# Tuning a nanobody against a helical face of a FliG domain protein

An aspartate stood out on one of the target's helices, hydrogen-bonded to the backbone of the starting nanobody's CDR3 loop. The target was a flagellar motor switch protein FliG C-terminal domain-containing protein from Parcubacteria group bacterium Gr01-1014_8. All structures and binding effects described here were computed, not measured in a laboratory.

Target sequence: MDPQQLMAQGREMLVKELNLAHLTEEEQDQILDGLGEVLLRRVLLKMLELMPESERENFGKLFAAQDAEGMQAVVVKYIPNANDVIKAELRAGIDEHKRLVGEAVARDAASAPTP

Starting nanobody (VHH) sequence: EVQLVESGGGTVQPGGSLRLSCEVSGTISRIILDGWDRQAPGKQRELVATIILGILPFYADSVKGRFAISRDKDKNTVYLEMNNLKPEDTAVYYCDVLTLKFAKGTYKRSWGQGTQVTVSS

Structure prediction before any mutation:
């Protein structure tokens, strides 16, 4: 399956899980792009935590260069269960996002005056 | 989509200081790297400094301890403070931004037009 097909399947699942179907594609894209940044941050920080401290600088250089093969090599070498860890971080990040959105909605409703 | 305007270049003597600015404008995208590259005459373009995900600053070995990168989120501006400048720092400096298009499964890289930094006595 090519990367565009894989992303389309992931997008559809996230739109459903986050209840975004009522939004325009552009509005969905803005929300999903924000979520993507959060998920990338969670995964990057977890990988840095799990690898030897001596490898963190090199991993940061590979990320800055967008060297996906180099990054994968480091992950494979030092984090043997990386796929399971990434899956758990992605699930946790999605769940936290839903919780934060729910809290923001509740806060705004509590502070909004009635006309 | 994203537009980048560098400023702050110029000519200084060795040991001098300069502050580069890069104003980022256009459609809001999720920036995952924002920083600076440079290219000296006859040399390959090299990374100078970047902020990974807005929180992790990263520096080339040749500039560590002399350069400091920072970001003003309110102004969408990235700064490079360059101290103790040396002749080998002479180059065109480019603002370098990478954005994540997660919904479309891609990245987009953008560079500015560059600003000249010259260090000579």
């Amino acid at each position: 399956m090519d990367p565009q097909q894989l992303m389309a399947q992931g997008r559809e699942m996230l739109v459903k899980e986050l209840n975004l179907a009522h939004l325009t594609e552009e509005e969905q894209d803005q929300i999903l792009d924000g979520l993507g940044e959060v998920l990338l941050r969670r995964v990057l920080l977890k990988m840095l935590e799990l690898m030897p401290e001596s490898e963190r600088e090199n991993f940061g250089k590979l990320f800055a260069a967008q060297d996906a093969e180099g990054m994968q090599a480091v992950v494979v070498k030092y984090i043997p269960n990386a796929n399971d860890v990434i899956k758990a971080e992605l699930r946790a990040g999605i769940d936290e996002h839903k919780r934060l959105v729910g809290e923001a909605v509740a806060r705004d409703a509590a502070s909004a005056p009635t006309p | 989509e994203v537009q980048l305007v560098e400023s702050g270049g110029g000519t200084v003597q060795p040991g001098g200081s300069l502050r580069l600015s890069c104003e980022v404008s256009g459609t809001i995208s999720r920036i995952i790297l924002d920083g600076w590259d440079r290219q000296a005459p006859g040399k390959q373009r090299e990374l100078v400094a970047t902020i990974i995900l807005g929180i992790l600053p990263f520096y080339a070995d040749s500039v560590k301890g002399r350069f400091a990168i920072s970001r003003d989120k309110d102004k969408n501006t990235v700064y490079l403070e360059m101290n103790n400048l040396k002749p080998e720092d002479t180059a065109v400096y480019y603002c370098d931004v990478l954005t994540l298009k997660f919904a479309k499964g891609t990245y987009k890289r953008s560079w500015g037009q560059g600003t000249q930094v010259t260090v000579s006595s």

Numbering runs sequentially along each chain and follows no antibody scheme. The aspartate was the target's Asp33, beside Leu32 and near Gly36. CDR1 met the target's Glu37, Leu40 and Phe63, while CDR2 reached from Arg41 and Leu44 to Gly60 and Lys61. Each step made substitutions in the current lead, the best design up to that point, and was compared with it.

## The Phe63 patch and the CDR loops

In step 1, the complex with the L33A/Y107V binder was predicted to be tighter than the starting one. The binder's Leu33 had rested on the target's Phe63 and Ala64, whereas alanine only brushed Phe63. Val107 settled against the target's Gln66, which tyrosine had hardly reached. The binder's Ile32 also met Phe63, and its Arg109 hydrogen-bonded to the backbone of Ala64. Smaller side chains may have let their neighbours approach, and both substitutions were carried forward.

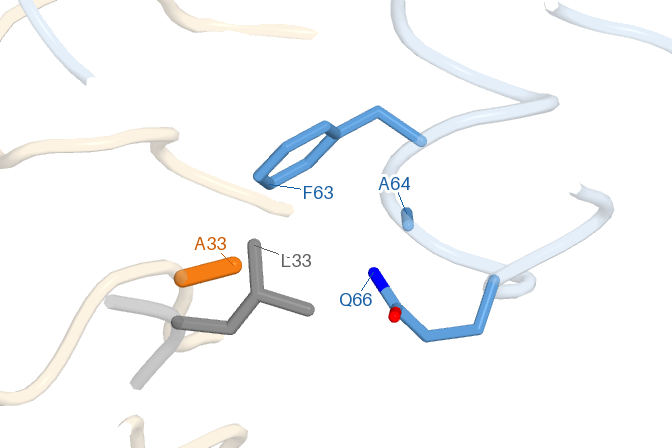
L33A near the target's Phe63, Ala64 and Gln66, with the old side chain gray, the new one orange and target residues blue. Throughout, dashed lines are the polar contacts of just the one model drawn; a bond that most other predictions lack is treated as absent in the text.

In step 2, predicted affinity for the S29T/L100P/F102L/G105Q variant fell steeply. No reliable arrangement of the complex emerged. The binder's Phe102 had covered the target's Leu14, Leu32 and Gly36, while the other altered positions had made little contact. Proline restricts the backbone and may have distorted CDR3, but its effect was not isolated.

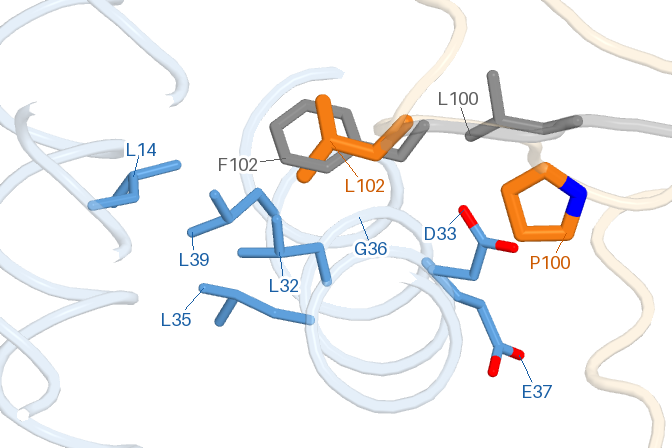
F102L and L100P near the target's Leu14, Leu32, Asp33, Gly36 and Glu37.

In step 3, L53N/F58V/K101R was predicted to benefit binding. The binder's Leu53 had leaned on the target's Arg41; asparagine hydrogen-bonded to it and touched Leu44. At binder position 58, valine lay against the target's Gly60 and Lys61, where phenylalanine had contacted Glu57. Arg101 formed a salt bridge with the target's Asp33, which lysine had only grazed. Better polar pairing plausibly contributed, and this variant became the current lead.

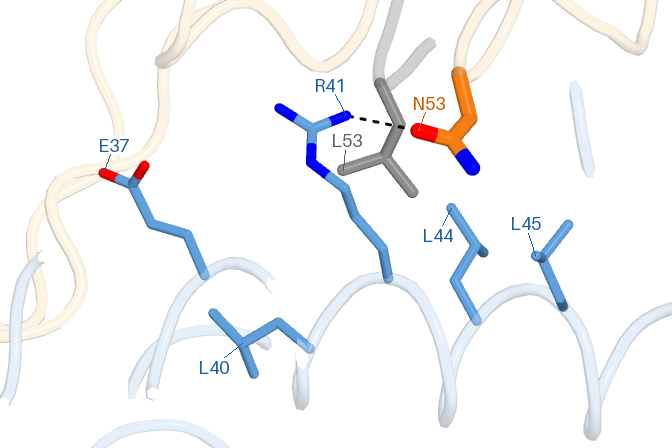
L53N among the target's Glu37, Leu40, Arg41, Leu44 and Leu45.

In step 4, the computed verdict on V58F/L100I/A103G was greatly reduced binding. The variant could not be placed with confidence. The binder's Ala103 had touched the target's Asp29 and bonded through its backbone to Arg11 and Asp33, an arrangement that flexible glycine might loosen. Phe58 had been accommodated in earlier designs, so its bulk alone was an unconvincing explanation.

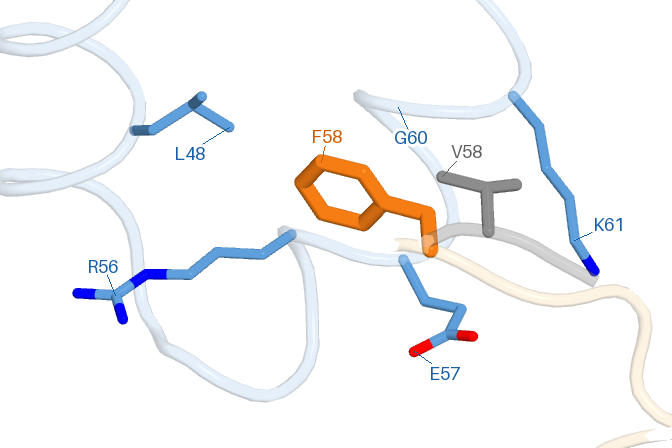
V58F beside the target's Leu48, Arg56, Glu57, Gly60 and Lys61.

## Around Asp33 and Lys61

In step 5, the modelled interaction with the S29P/F102L/A103S variant was essentially unaffected. The binder's Phe102 had spread across a patch including the target's Met7, Arg11, Leu14 and Leu40. Leucine kept only Leu32 and Gly36, but gained a backbone hydrogen bond to Asp33. Ser103 retained alanine's backbone bonds and added its hydroxyl to the target's Asp33, while Pro29 gave up serine's backbone bond to the target's Arg41. Gains and losses apparently balanced, and the current lead stayed.

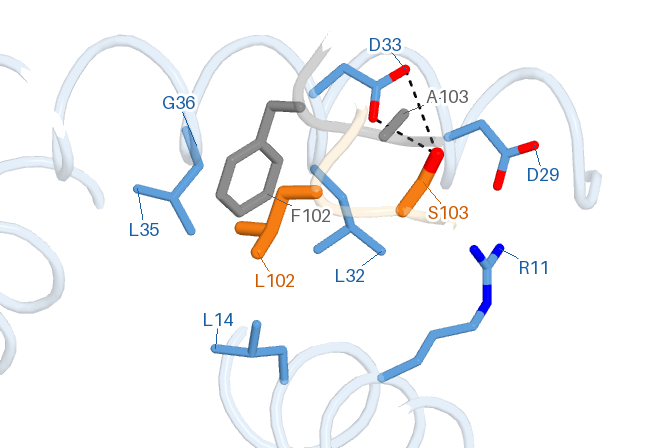
F102L and A103S near the target's Arg11, Leu14, Asp29, Leu32, Asp33 and Gly36.

In step 6, the complex bearing Y59F/R101E/F102V/A103V was predicted to be much looser. Glu101 lost arginine's salt bridge to the target's Asp33, as expected for an acid facing an acid. Val102 reached only the target's Gly36 and Glu37, and Val103 lacked alanine's backbone bonds. Phe59 lost the backbone bond from Tyr59 to the target's Lys61, and the binder's Lys104 parted from Asp29. Much of CDR3's polar attachment had gone at once.

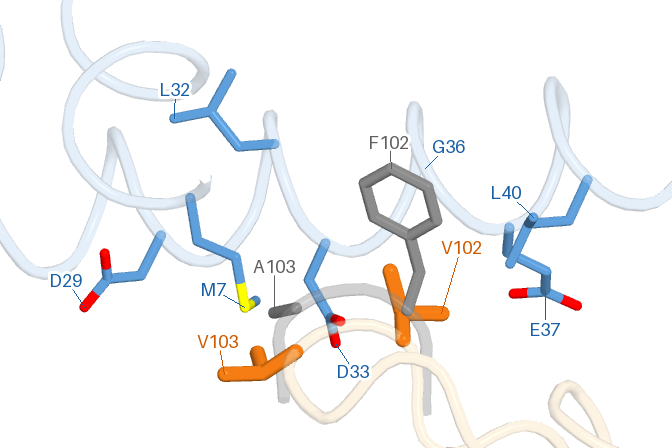
F102V and A103V near the target's Met7, Asp29, Leu32, Asp33, Gly36 and Glu37.

In step 7, predicted affinity for V58I/R109V dropped sharply. The calculation gave no dependable complex. Valine at binder position 109 could not reproduce arginine's hydrogen bond to the backbone of the target's Ala64, and Ile58 added bulk where valine had fitted against Gly60 and Lys61. Either could have mattered.

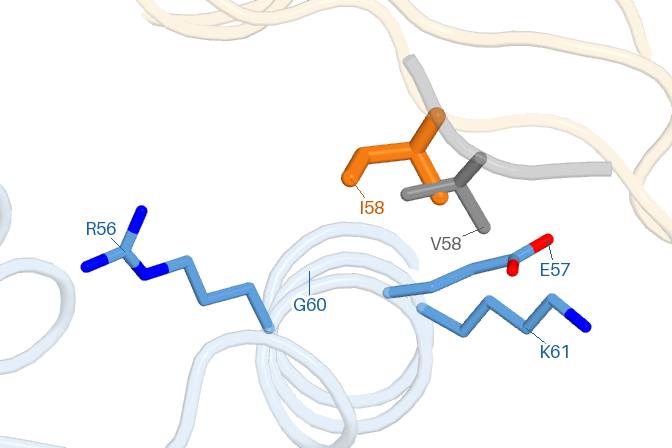
V58I beside the target's Arg56, Glu57, Gly60 and Lys61.

In step 8, N53L/A103R was predicted to be strongly detrimental to binding. Leu53 touched the target's Arg41, Leu44 and Leu45 but lacked asparagine's hydrogen bond. Arg103 formed a salt bridge with the target's Asp29, yet the binder's Lys104 lost its own, and position 103 no longer bonded to Arg11 or Asp33. The new charge seemingly just replaced an existing pairing while disturbing the loop.

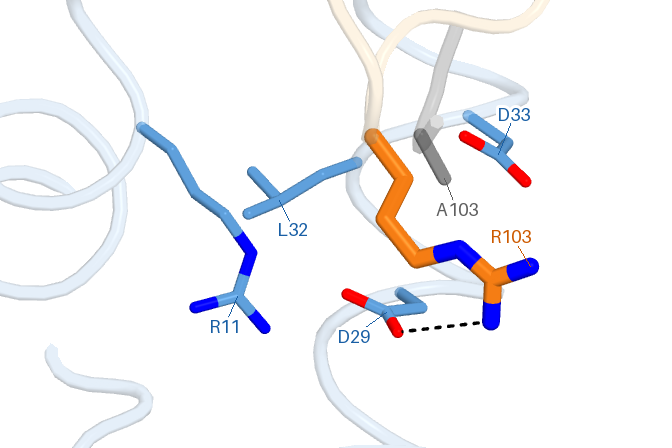
A103R among the target's Arg11, Asp29, Leu32 and Asp33.

In step 9, the predicted verdict on I31W/G105P was much weaker binding. Trp31 preserved isoleucine's backbone bond to the target's Arg41, and Pro105 rested on the target's Met7, which glycine had scarcely met. The binder's Tyr59 lost its bond to Lys61, but the contacts did not explain so large a decline.

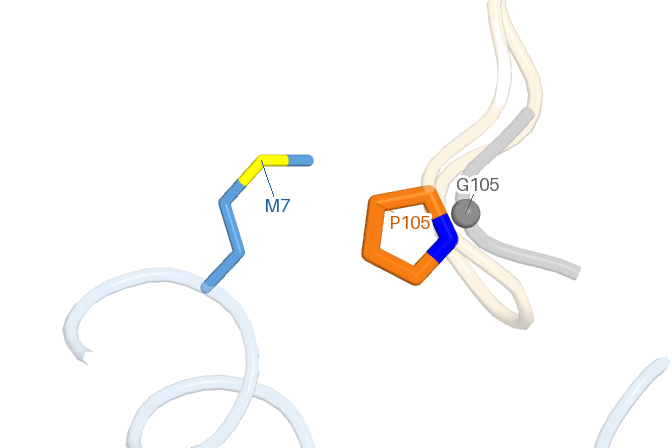
G105P beside the target's Met7.

In step 10, the modelled interaction with the N53K/F102W/A103G/R109Y variant suffered badly. Lys53 gained a salt bridge to the target's Glu37, and Trp102 covered much of phenylalanine's patch. However, Gly103 lost alanine's backbone bonds, Tyr109 let go of the target's Ala64, and the binder's Arg101 and Lys104 lost their bridges to Asp33 and Asp29. Broad aromatic coverage apparently could not compensate.

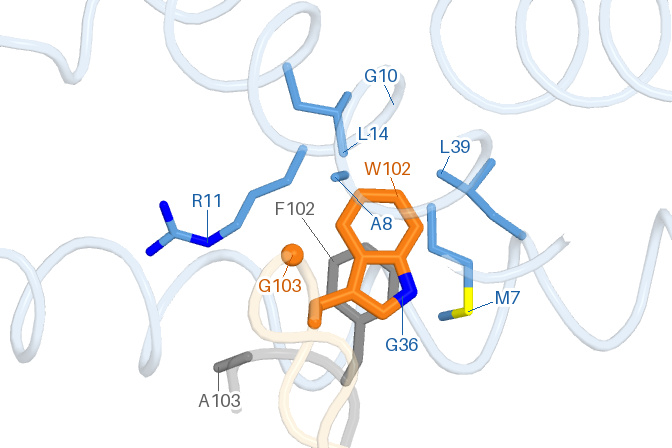
F102W and A103G near the target's Met7, Gly10, Arg11, Leu14, Gly36 and Leu39.

## The surfaces at Gly60 and Gly36

In step 11, the complex bearing I52Q/V107I was predicted to be looser. Gln52 kept isoleucine's contact with the target's Phe63 and hydrogen-bonded to the backbone of Gly60, while Ile107 met Gln66 as valine had. Elsewhere, the binder's Ile32 left Phe63, and its Asn53 and Tyr59 lost their bonds to Arg41 and Lys61. The new hydrogen bond may have come at the expense of its neighbours' fit.

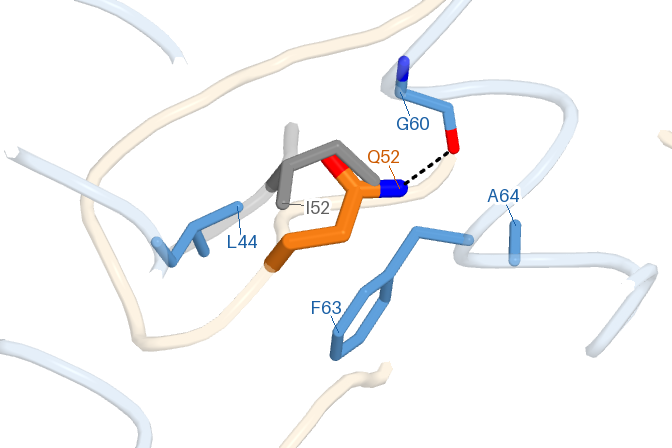
I52Q near the target's Leu44, Gly60, Phe63 and Ala64.

In step 12, predicted affinity for S29P/L100F/F102L/A103S rose. Pro29 again made no steady contact, Leu102 and Ser103 again bonded to the target's Asp33, and Phe100 lay on the target's Gly36, whereas leucine had only skimmed Leu40. The variant differed from that of step 5 solely by L100F, which therefore accounted for the gain in this background. Glycine leaves a helix surface exposed, and a flat ring probably covered it well. This variant became the current lead.

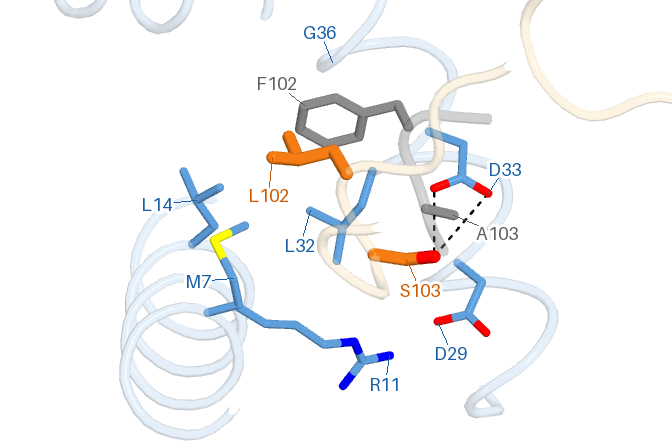
F102L and A103S with the target's Met7, Arg11, Leu14, Asp29, Leu32, Asp33 and Gly36.

In step 13, L98V/L102I was predicted to be highly detrimental. The shorter Val98 hardly reached the target's Gln66, which leucine had contacted. Ile102 kept the backbone bond to the target's Asp33 but lost Leu32, and the binder's Phe100 came off Gly36. Branching next to the backbone may have shifted the loop, although the two substitutions were not separated.

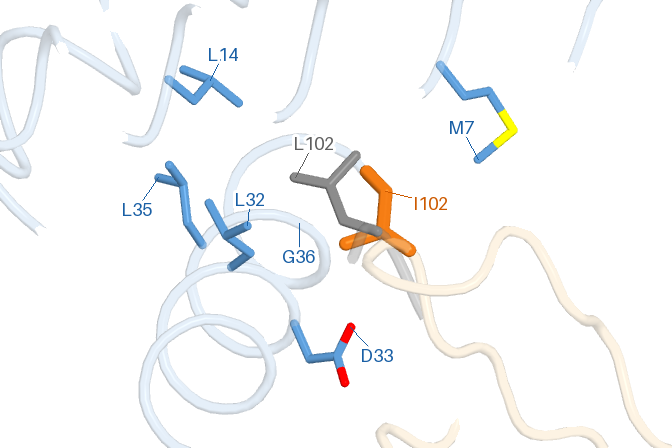
L102I near the target's Leu14, Leu32, Asp33, Leu35 and Gly36.

## The tip of CDR3 and its flanking contacts

In step 14, the computed verdict on Y59M/L102I/S103P was severely reduced binding. No trustworthy binding arrangement was found. Proline has neither the backbone NH nor the hydroxyl that Ser103 had offered the target's Asp33, making it a plausible cause. The binder's Tyr59 and Leu102, which had bonded to Lys61 and Asp33 respectively, had also been replaced.

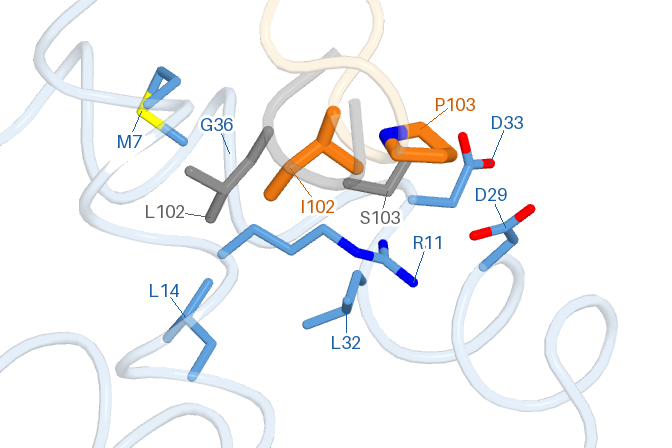
L102I and S103P near the target's Arg11, Leu14, Asp29, Leu32, Asp33 and Gly36.

In step 15, the modelled interaction with V58Q/G105I/R109W suffered greatly. The binder's placement became uncertain. Gln58 brought a longer, polar side chain to valine's place on the target's Gly60 and Lys61, Ile105 added bulk near Met7, and Trp109 removed the arginine that had bonded to Ala64. Their contributions could not be distinguished.

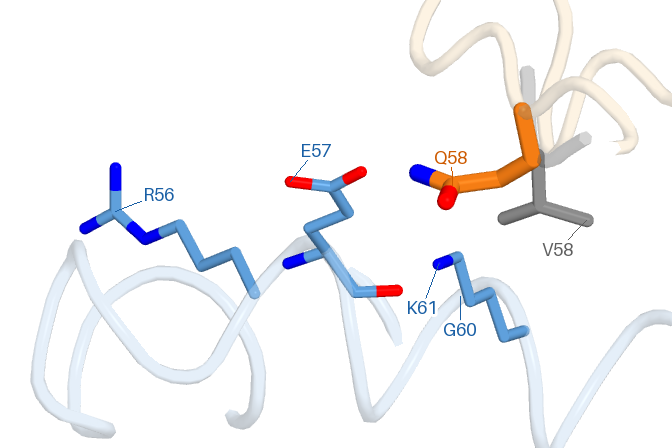
V58Q near the target's Arg56, Glu57, Gly60 and Lys61.

In step 16, the complex bearing F100Y/S103N was predicted to be far looser. Again there was no reliable model to inspect. Tyrosine added a hydroxyl to the ring that had covered the target's Gly36, and asparagine enlarged a residue fitted among Asp29, Leu32 and Asp33. Crowding was a possible explanation.

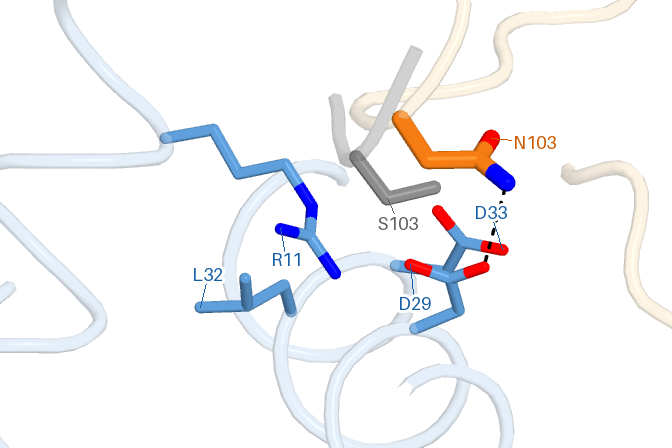
S103N among the target's Arg11, Asp29, Leu32 and Asp33.

In step 17, predicted affinity for Y59Q/L102H fell markedly. His102 left leucine's place on the target's Leu32 and Gly36, touching Asp29 and bonding through its backbone to Arg11. The binder's Arg101 lost its bridges to Asp29 and Asp33, and Gln59 lacked tyrosine's backbone bond to Lys61. A polar ring may have suited the greasy patch poorly.

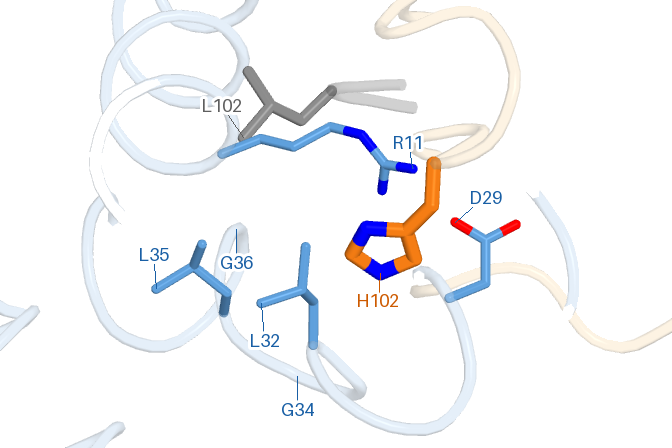
L102H near the target's Arg11, Asp29, Leu32 and Gly36, with the old binder superimposed on the new pose.

## The interface as a whole

The best design came from step 12 and carried S29P/L33A/L53N/F58V/L100F/K101R/F102L/A103S/Y107V. It had a confidently modelled interface and was predicted to bind far better than the starting nanobody.

Final sequence: EVQLVESGGGTVQPGGSLRLSCEVSGTIPRIIADGWDRQAPGKQRELVATIINGILPVYADSVKGRFAISRDKDKNTVYLEMNNLKPEDTAVYYCDVLTFRLSKGTVKRSWGQGTQVTVSS

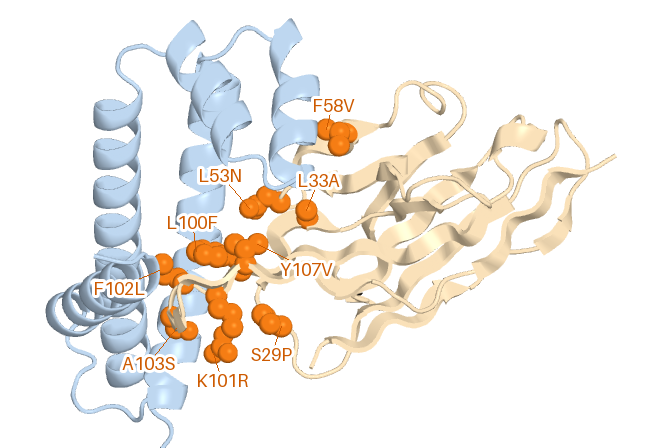
The final complex, with the target pale blue, the binder pale orange and side chains that differ from the start as orange spheres.

The predictions favored a CDR3 anchored around the target's Asp33. Phenylalanine at binder position 100, covering Gly36, was the only substitution whose benefit was isolated. Leucine or phenylalanine suited position 102 over the target's Leu32, and a small alanine or serine at 103 preserved backbone bonds to Arg11 and Asp33. The binder's Arg101 and Lys104 complemented the acidic stretch formed by Glu25, Asp29 and Asp33, while its Arg30 paired with Glu37.

Elsewhere, the predictions favored hydrophobic side chains at binder positions 32 and 52 against the target's Phe63, with a small residue at 33. Asn53 suited the target's Arg41, compact Val58 lay over Gly60, and Leu98 and Val107 met Gln66. The binder's Tyr59 and Arg109 supplied hydrogen bonds to Lys61 and Ala64.

The predictions disfavored variants carrying an acid at binder position 101; valine, isoleucine, histidine or tryptophan at 102; glycine, proline or anything larger than serine at 103; or replacements for Tyr59, Gly105 or Arg109. These were all tested in combinations, so each warning is provisional. Across the series, a new contact seldom improved predicted binding when the existing hydrogen bonds and salt bridges around Asp33 were lost to make it.